The target was an AlpA family transcriptional regulator from Acinetobacter: MRKLRLTKKEVCYMLSIKADKLRKLIIEDETFPRPIKDGQNRQSPVYFDLNAIEAWWQSRLENSLNNYV

The starting binder was a nanobody (VHH) of 118 residues: QVQLVESGGGLVQPGGSLRLSCAASGFTLSEHVIIWVRQAPGKGPEWIAYILEGISTTRDDSTKGRFTISRDNAKNTLYLQMTSLKPEDTALYYCARVDGPTAELEYRGPGTQVTVSS

Predicted complex (target, then binder):
Amino acid sequence: MRKLRLTKKEVCYMLSIKADKLRKLIIEDETFPRPIKDGQNRQSPVYFDLNAIEAWWQSRLENSLNNYV
Amino acid sequence: QVQLVESGGGLVQPGGSLRLSCAASGFTLSEHVIIWVRQAPGKGPEWIAYILEGISTTRDDSTKGRFTISRDNAKNTLYLQMTSLKPEDTALYYCARVDGPTAELEYRGPGTQVTVSS
Repeated sequence: MRKLRLTKKEVCYMLSIKADKLRKLIIEDETFPRPIKDGQNRQSPVYFDLNAIEAWWQSRLENSLNNYV
Repeated sequence: QVQLVESGGGLVQPGGSLRLSCAASGFTLSEHVIIWVRQAPGKGPEWIAYILEGISTTRDDSTKGRFTISRDNAKNTLYLQMTSLKPEDTALYYCARVDGPTAELEYRGPGTQVTVSS
């Protein structure tokens, strides 16, 4: 069964990046998917939607294809 | 030296099937992200399918479940199985190696023409 949500660690694995790069993507890249809190308090875990992460990567791929000469 | 060479294209009638091959040399295909791309006359390139971290993804909005990507590591070859072909599938099909983290295109092959026509 396909996993629908990803932890920060799982996003790092999927994109082959480290935690610091993920933090920078969240803060500095407004196109990067926003984390989702699973709860209402400050310590609640954050998750990412798998489909949103895939769509973001696919959008980057589209840009790369359109700019390749 | 890195090289990607596609084959298996041709003229096929609507409803037909084709299996495209992408033979890689100069690198181990399973260690990289390789994608299938198509480009129809007068249109921009469109990614079709890729394998990332062992998971196959196809572009469902345009392929509608008719295309399947697979890989044979012993032959260092990527495949695209195409079924129920339609005239709108007519395009130059090529494989490309992309950087996994950035999705930046690194290399592509010359492509193989697929023409779906009566």

The site was mostly helical, centred on target W57, Q58, R60, L61, E62, S64 and L65, with a further patch around Y13 to I17. Binder V33, Y50, V98 and A103 gathered around target W57, while the CDR3 backbone hydrogen-bonded to W57, R60 and S64. Framework residues, including W47, also lay against the helix, and binder R59 formed a salt bridge with target E62.

All structures were computed, and every verdict on binding was a prediction drawn from those models rather than a measurement. Each design was made from, and compared with, the best so far, called the incumbent. Residues were numbered sequentially along each chain, without an antibody scheme.

## Design 1: E53M and E104Q

Two replacements were made in the binder, E53M in CDR2 and E104Q in CDR3, and the predicted outcome for binding was no change. Methionine gave up the glutamate's hydrogen bond to target Y13 but lay against both Y13 and M14, perhaps an even trade of polar for nonpolar contact. Position 104 only grazed target R60 and S64 with either side chain. The starting binder remained the incumbent.

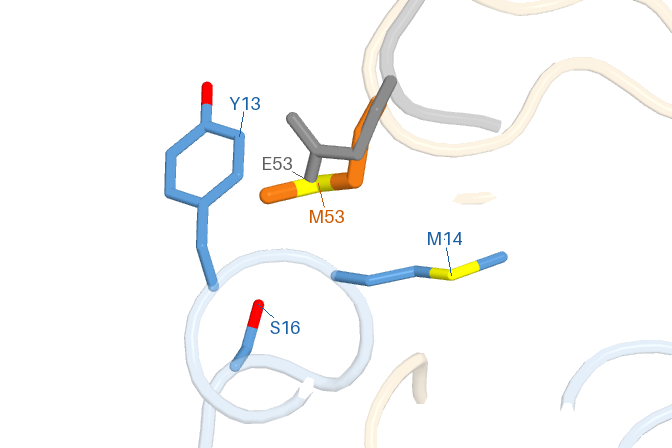
Binder E53M beside target Y13, M14 and S16, with the old side chain gray, the new one orange and target residues blue. Here and below, any dashes link polar atoms that lie close in one sampled model; the text follows the consensus of the predictions, so the two can differ.

## Design 2: E104I

It seemed from the model that E104I left affinity where it was. The glutamate had brushed target R60 and S64, and isoleucine brushed only S64. With so little contact, this CDR3 position probably offered a hydrophobic side chain little to bury against. The replacement was not kept.

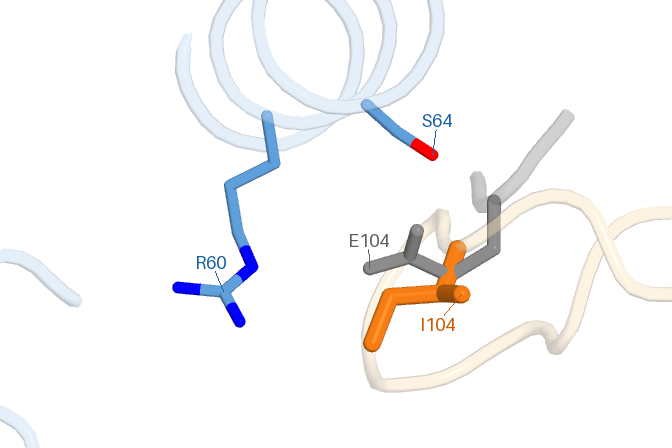
Binder E104I with target R60 and S64.

## Design 3: I55Y and L105I

The short version for I55Y with L105I was likely better binding. In CDR2, I55 had made no lasting contact, whereas tyrosine reached target L6, M14 and L50, a nonpolar group suited to an aromatic ring. In CDR3, I105 kept the leucine's contact with target Y68 but lost that with L65 and the backbone hydrogen bond to S64.

Elsewhere, binder T57 gained a hydrogen bond to target E54 and binder P101 met target K21, while binder I35, V37 and W47 lost some packing along the helix. Neither replacement was tested alone, so the credit belonged to the pair. This design became the incumbent.

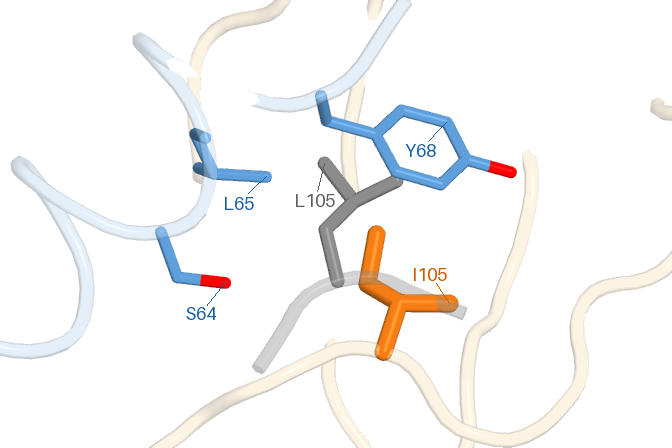
Binder L105I with target S64, L65 and Y68.

## Design 4: A103M

The binder next received A103M in CDR3, with no change in predicted binding. Like alanine, methionine rested on target W57, R60 and L61 and hydrogen-bonded through its backbone to S64. Binder I35 and W47 regained packing, but V98 and G100 lost interactions with target W57, so the shifts may have cancelled. Alanine stayed.

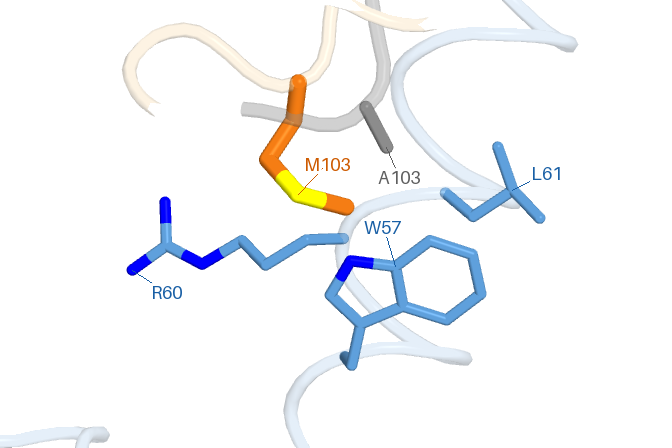
Binder A103M with target W57, R60 and L61.

## Design 5: G54A

G54A appeared to leave computed affinity as it stood. This CDR2 glycine had only skimmed target Y13, and alanine found no regular partner, so the added methyl group apparently had little to contribute. A new contact between binder P101 and target L25 brought no evident advantage, and the incumbent held.

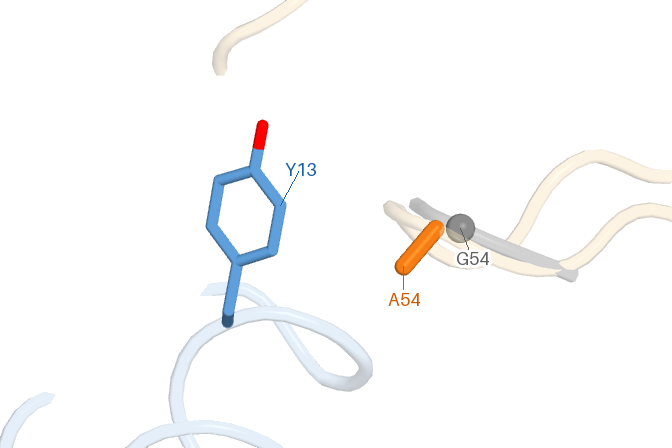
Binder G54A with target Y13.

## Design 6: E53R

For E53R, the verdict was likely no change in binding. Arginine still lay against target Y13, but hydrogen-bonded to S16 instead of Y13. Tolerance of a reversed charge suggested that the negative charge at binder position 53 was not essential. The replacement was set aside.

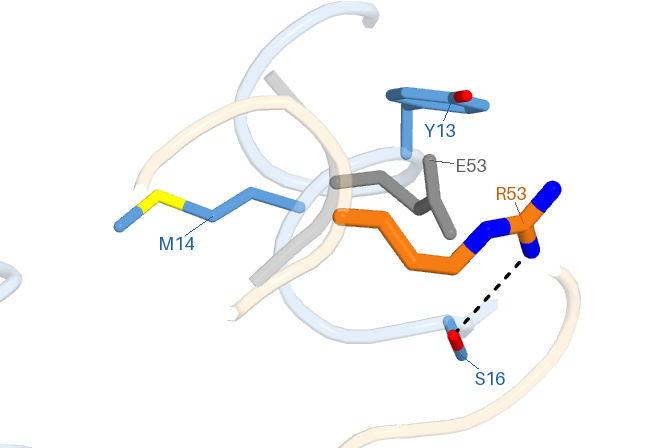
Binder E53R with target Y13, M14 and S16.

## Design 7: Y50H and E53Y

Y50H and E53Y were introduced together in CDR2, and predicted binding stayed about the same. The smaller histidine kept the contact with target W57 and the hydrogen bond to Q58, but no longer packed against Q58 or L61. Binder Y53 spread over target L6, E10, Y13 and M14, hydrogen-bonding to E10 in place of Y13, while binder Y55 lost touch with M14. Gains at one position may have offset losses at the other. Neither replacement was carried forward.

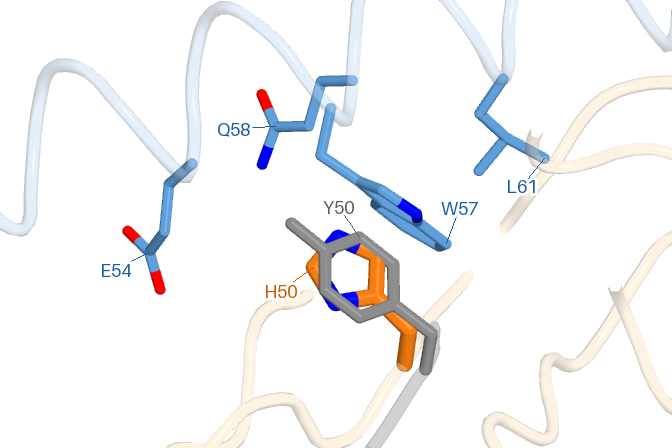
Binder Y50H with target E54, W57, Q58 and L61.

## Design 8: E53S and Y55G

Together, E53S and Y55G seemed to leave modelled affinity unaltered. Serine touched target Y13 and M14 without the former hydrogen bond to Y13, and glycine gave up the tyrosine's packing against target L6, M14 and L50. The contacts did not explain why losing the ring cost so little, and the result cautioned against crediting Y55 alone for design 3. The incumbent was retained.

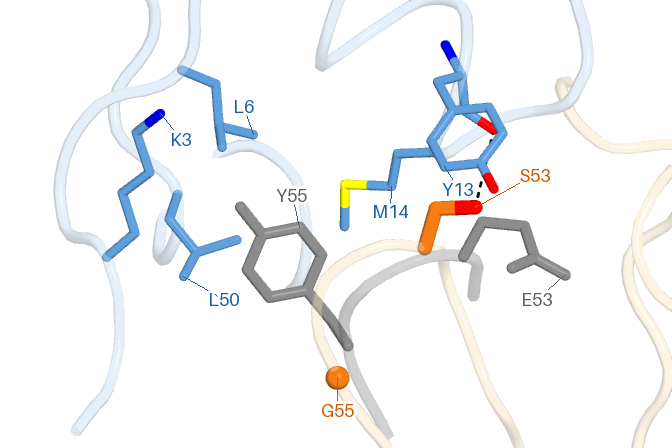
Binder E53S and Y55G with target L6, Y13, M14 and L50.

## Design 9: Y50L and Y55W

In brief, Y50L with Y55W meant likely worse binding. Leucine at binder position 50 kept only target W57, losing L61 and both the packing and the hydrogen bond at Q58. Tryptophan at 55 held target M14 but exchanged target L6 and L50 for E54. Binder L52 also came away from target W57. Thinner coverage of the central helix was a plausible cause, although the two replacements could not be separated. Both were dropped.

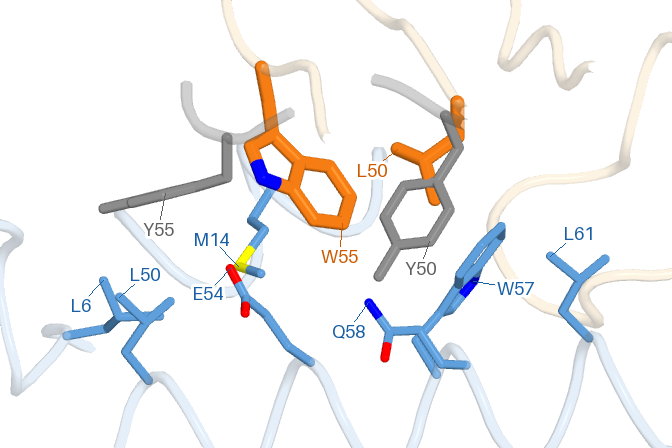
Binder Y50L and Y55W with target L6, M14, L50, E54, W57, Q58 and L61.

## Design 10: A103P

A103P was made in CDR3, and the computed outcome for binding was no change. Proline preserved the contacts with target W57, R60 and L61 and the backbone hydrogen bond to S64. Alanine, methionine and proline had now behaved alike, suggesting that backbone placement mattered more here than side-chain size. The incumbent kept its alanine.

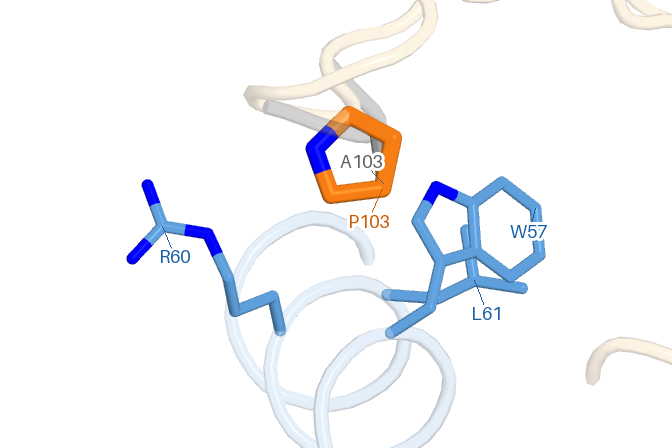
Binder A103P with target W57, R60 and L61.

## Design 11: P101S

It appeared that P101S left predicted affinity higher. Proline had lain against target I17 and K21, with a backbone hydrogen bond to R60, whereas serine lay against K21 and L25. Binder D99 gained a salt bridge with target K21, and binder L52 reached target L15. These gains came alongside lost hydrogen bonds from binder E53 and T57 and a lost contact between binder Y55 and target L6. Removing the proline ring may have let CDR3 settle where the opposite charges could pair. This design became the incumbent.

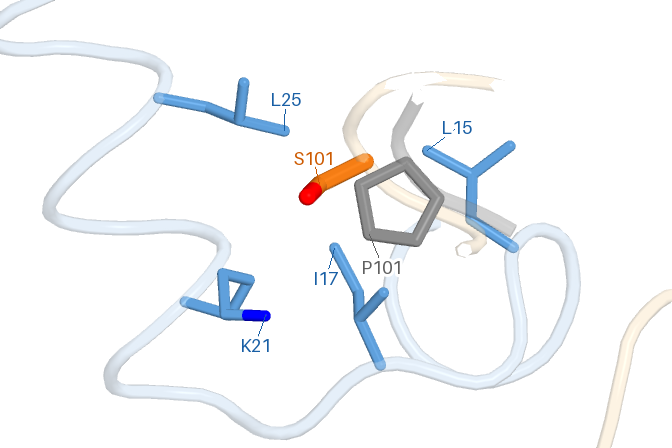
Binder P101S with target L15, I17, K21 and L25.

## Design 12: G100L

The short verdict on G100L was likely far worse binding. Glycine had made only glancing contact with target L15, I17 and W57, while leucine pressed against all of them and W56. However, binder D99 lost its salt bridge to target K21, and binder S101 lost both K21 and L25. Although leucine suited these nonpolar neighbours chemically, its bulk or its narrower range of backbone angles probably disturbed the loop. Glycine was retained.

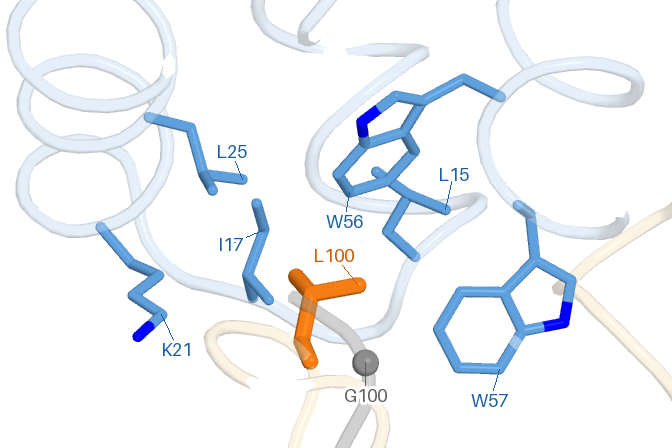
Binder G100L with target L15, I17, K21, L25, W56 and W57.

## Design 13: T57Y

The replacement T57Y was made in CDR2, and the predicted outcome for binding was an improvement. In the incumbent, threonine scarcely reached target Q58. Tyrosine lay against target E54 and hydrogen-bonded to it, although binder Y50 lost its hydrogen bond to Q58. The longer side chain presumably bridged a gap, offering both a ring for packing and a hydroxyl suited to a carboxylate. T57Y was carried forward in the new incumbent.

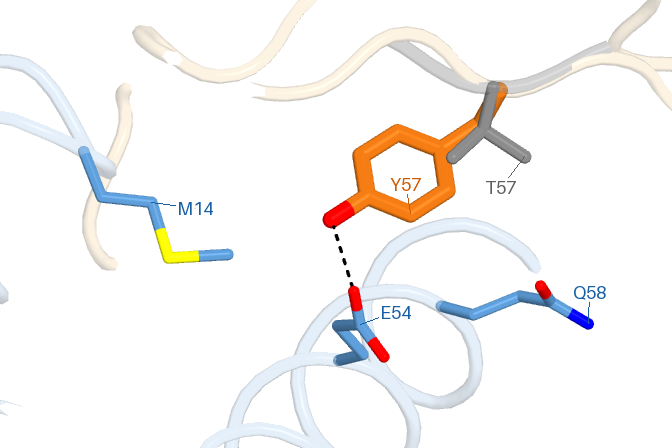
Binder T57Y with target M14, E54 and Q58.

## Design 14: E53V

The model suggested that E53V left affinity lower. Valine kept the glutamate's packing against target Y13 and M14 and its backbone-to-backbone hydrogen bond with M14. Binder E31, V33 and I35 even gained interactions, so the contacts did not account for the decline. The replacement was discarded.

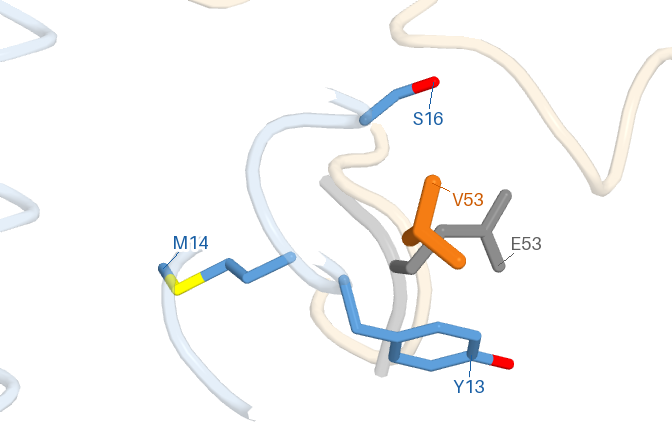
Binder E53V with target Y13, M14 and S16.

## Design 15: E53D

For E53D, the summary was likely no change in binding. The shorter aspartate still touched target Y13 and M14 but lacked the backbone hydrogen bond to M14. Binder Y55 moved from target M14 and L50 to R2, which also hydrogen-bonded with binder Y57. CDR2 seemed to have found a comparable arrangement, and the incumbent stood.

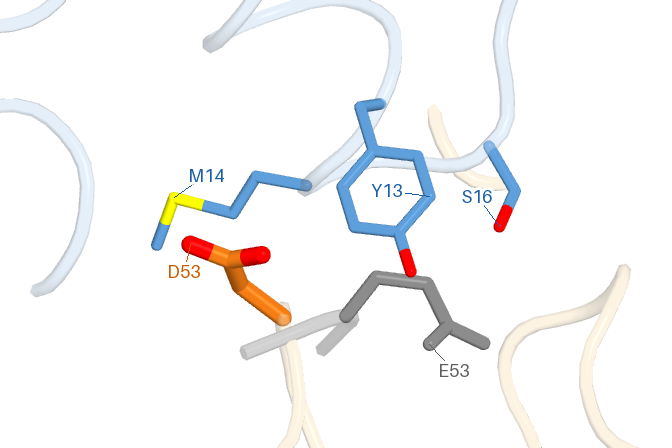
Binder E53D with target Y13, M14 and S16.

## Design 16: S101L

The binder was given S101L, and the result was a decline in predicted binding. Where serine had met target K21 and L25, leucine met I17 and K21 and made a backbone hydrogen bond to R60. Binder E53 also lost its packing against target M14. Leucine's contacts matched those of the earlier proline, suggesting that a larger nonpolar residue returned the loop to a less favorable position. Serine stayed.

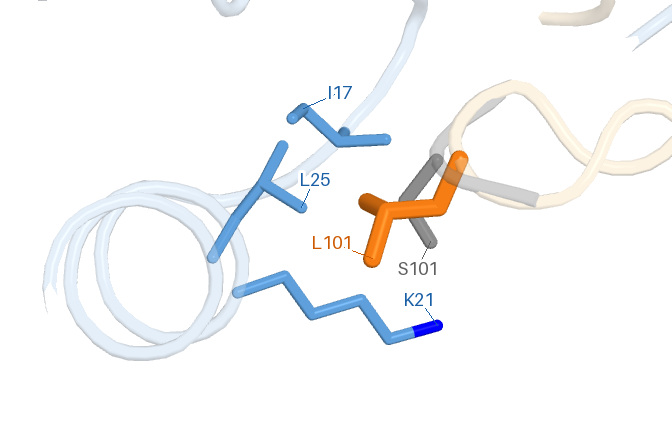
Binder S101L with target I17, K21 and L25.

## Design 17: V98Y

V98Y appeared to leave computed affinity far lower. This CDR3 valine had touched only target W57. Tyrosine added L61 and S64, with hydrogen bonds to S64 and the backbone of R60, so the contacts alone did not explain the loss. One possibility was that a large ring could be fitted against the helix only with strain. The incumbent was unchanged.

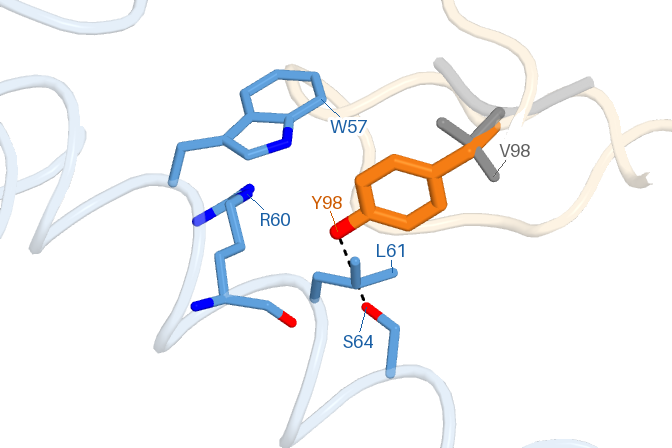
Binder V98Y with target W57, R60, L61 and S64.

## Design 18: S101W and E104H

Put briefly, S101W with E104H gave likely worse binding. Tryptophan kept target K21 and L25 and added I17 and a backbone hydrogen bond to R60, while binder E53 again lost its packing against target M14. Histidine at 104, like glutamate, merely grazed target S64. The resemblance to S101L pointed toward bulk at position 101, though the paired replacement could not prove it. Neither was kept.

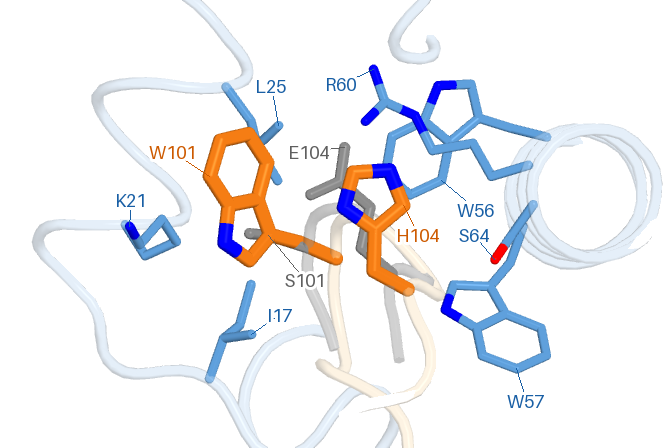
Binder S101W and E104H with target I17, K21, L25, R60 and S64.

## The best design and the target's preferences

Design 13, carrying I55Y, T57Y, P101S and L105I, was the best overall: QVQLVESGGGLVQPGGSLRLSCAASGFTLSEHVIIWVRQAPGKGPEWIAYILEGYSYTRDDSTKGRFTISRDNAKNTLYLQMTSLKPEDTALYYCARVDGSTAEIEYRGPGTQVTVSS

It was predicted to bind far better than the starting nanobody, and its interface was modelled with confidence.

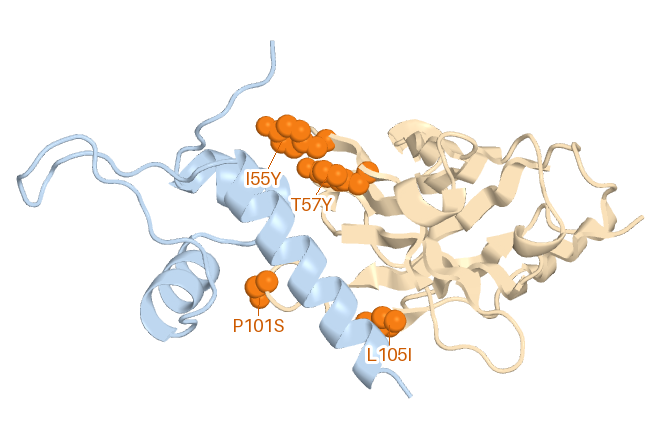
The final complex, with the target pale blue, the binder pale orange and side chains that differ from the start as orange spheres.

The predictions favored a binder that covered the helix around target W57 and L61 with nonpolar and aromatic side chains. Binder V33, Y50, L52, V98 and A103 surrounded W57, while W47 covered target Q58, L61, E62 and L65. Binder R59 paired with target E62, and binder I105 and R108 met target Y68. Several of these positions were never varied, so their importance was inferred from contacts alone.

In CDR2, the predictions favored tyrosine at 57, reaching target E54. Tyrosine at 55 lay against target M14 and L50, but its benefit appeared only together with L105I. In CDR3, they favored compact residues: valine at 98, glycine at 100 and serine at 101, the last beside target K21 and L25. Binder positions 54, 103 and 104 offered no gain, and 53 tolerated most of the side chains tried.

The replacements to avoid, according to the models, were bulky ones at 98 and 100 above all, followed by large hydrophobic residues at 101, valine at 53 and the pairing of Y50L with Y55W. Added contacts were an unreliable guide, since the predictions rewarded an aromatic ring that reached out from CDR2 but penalized extra bulk at the start of CDR3.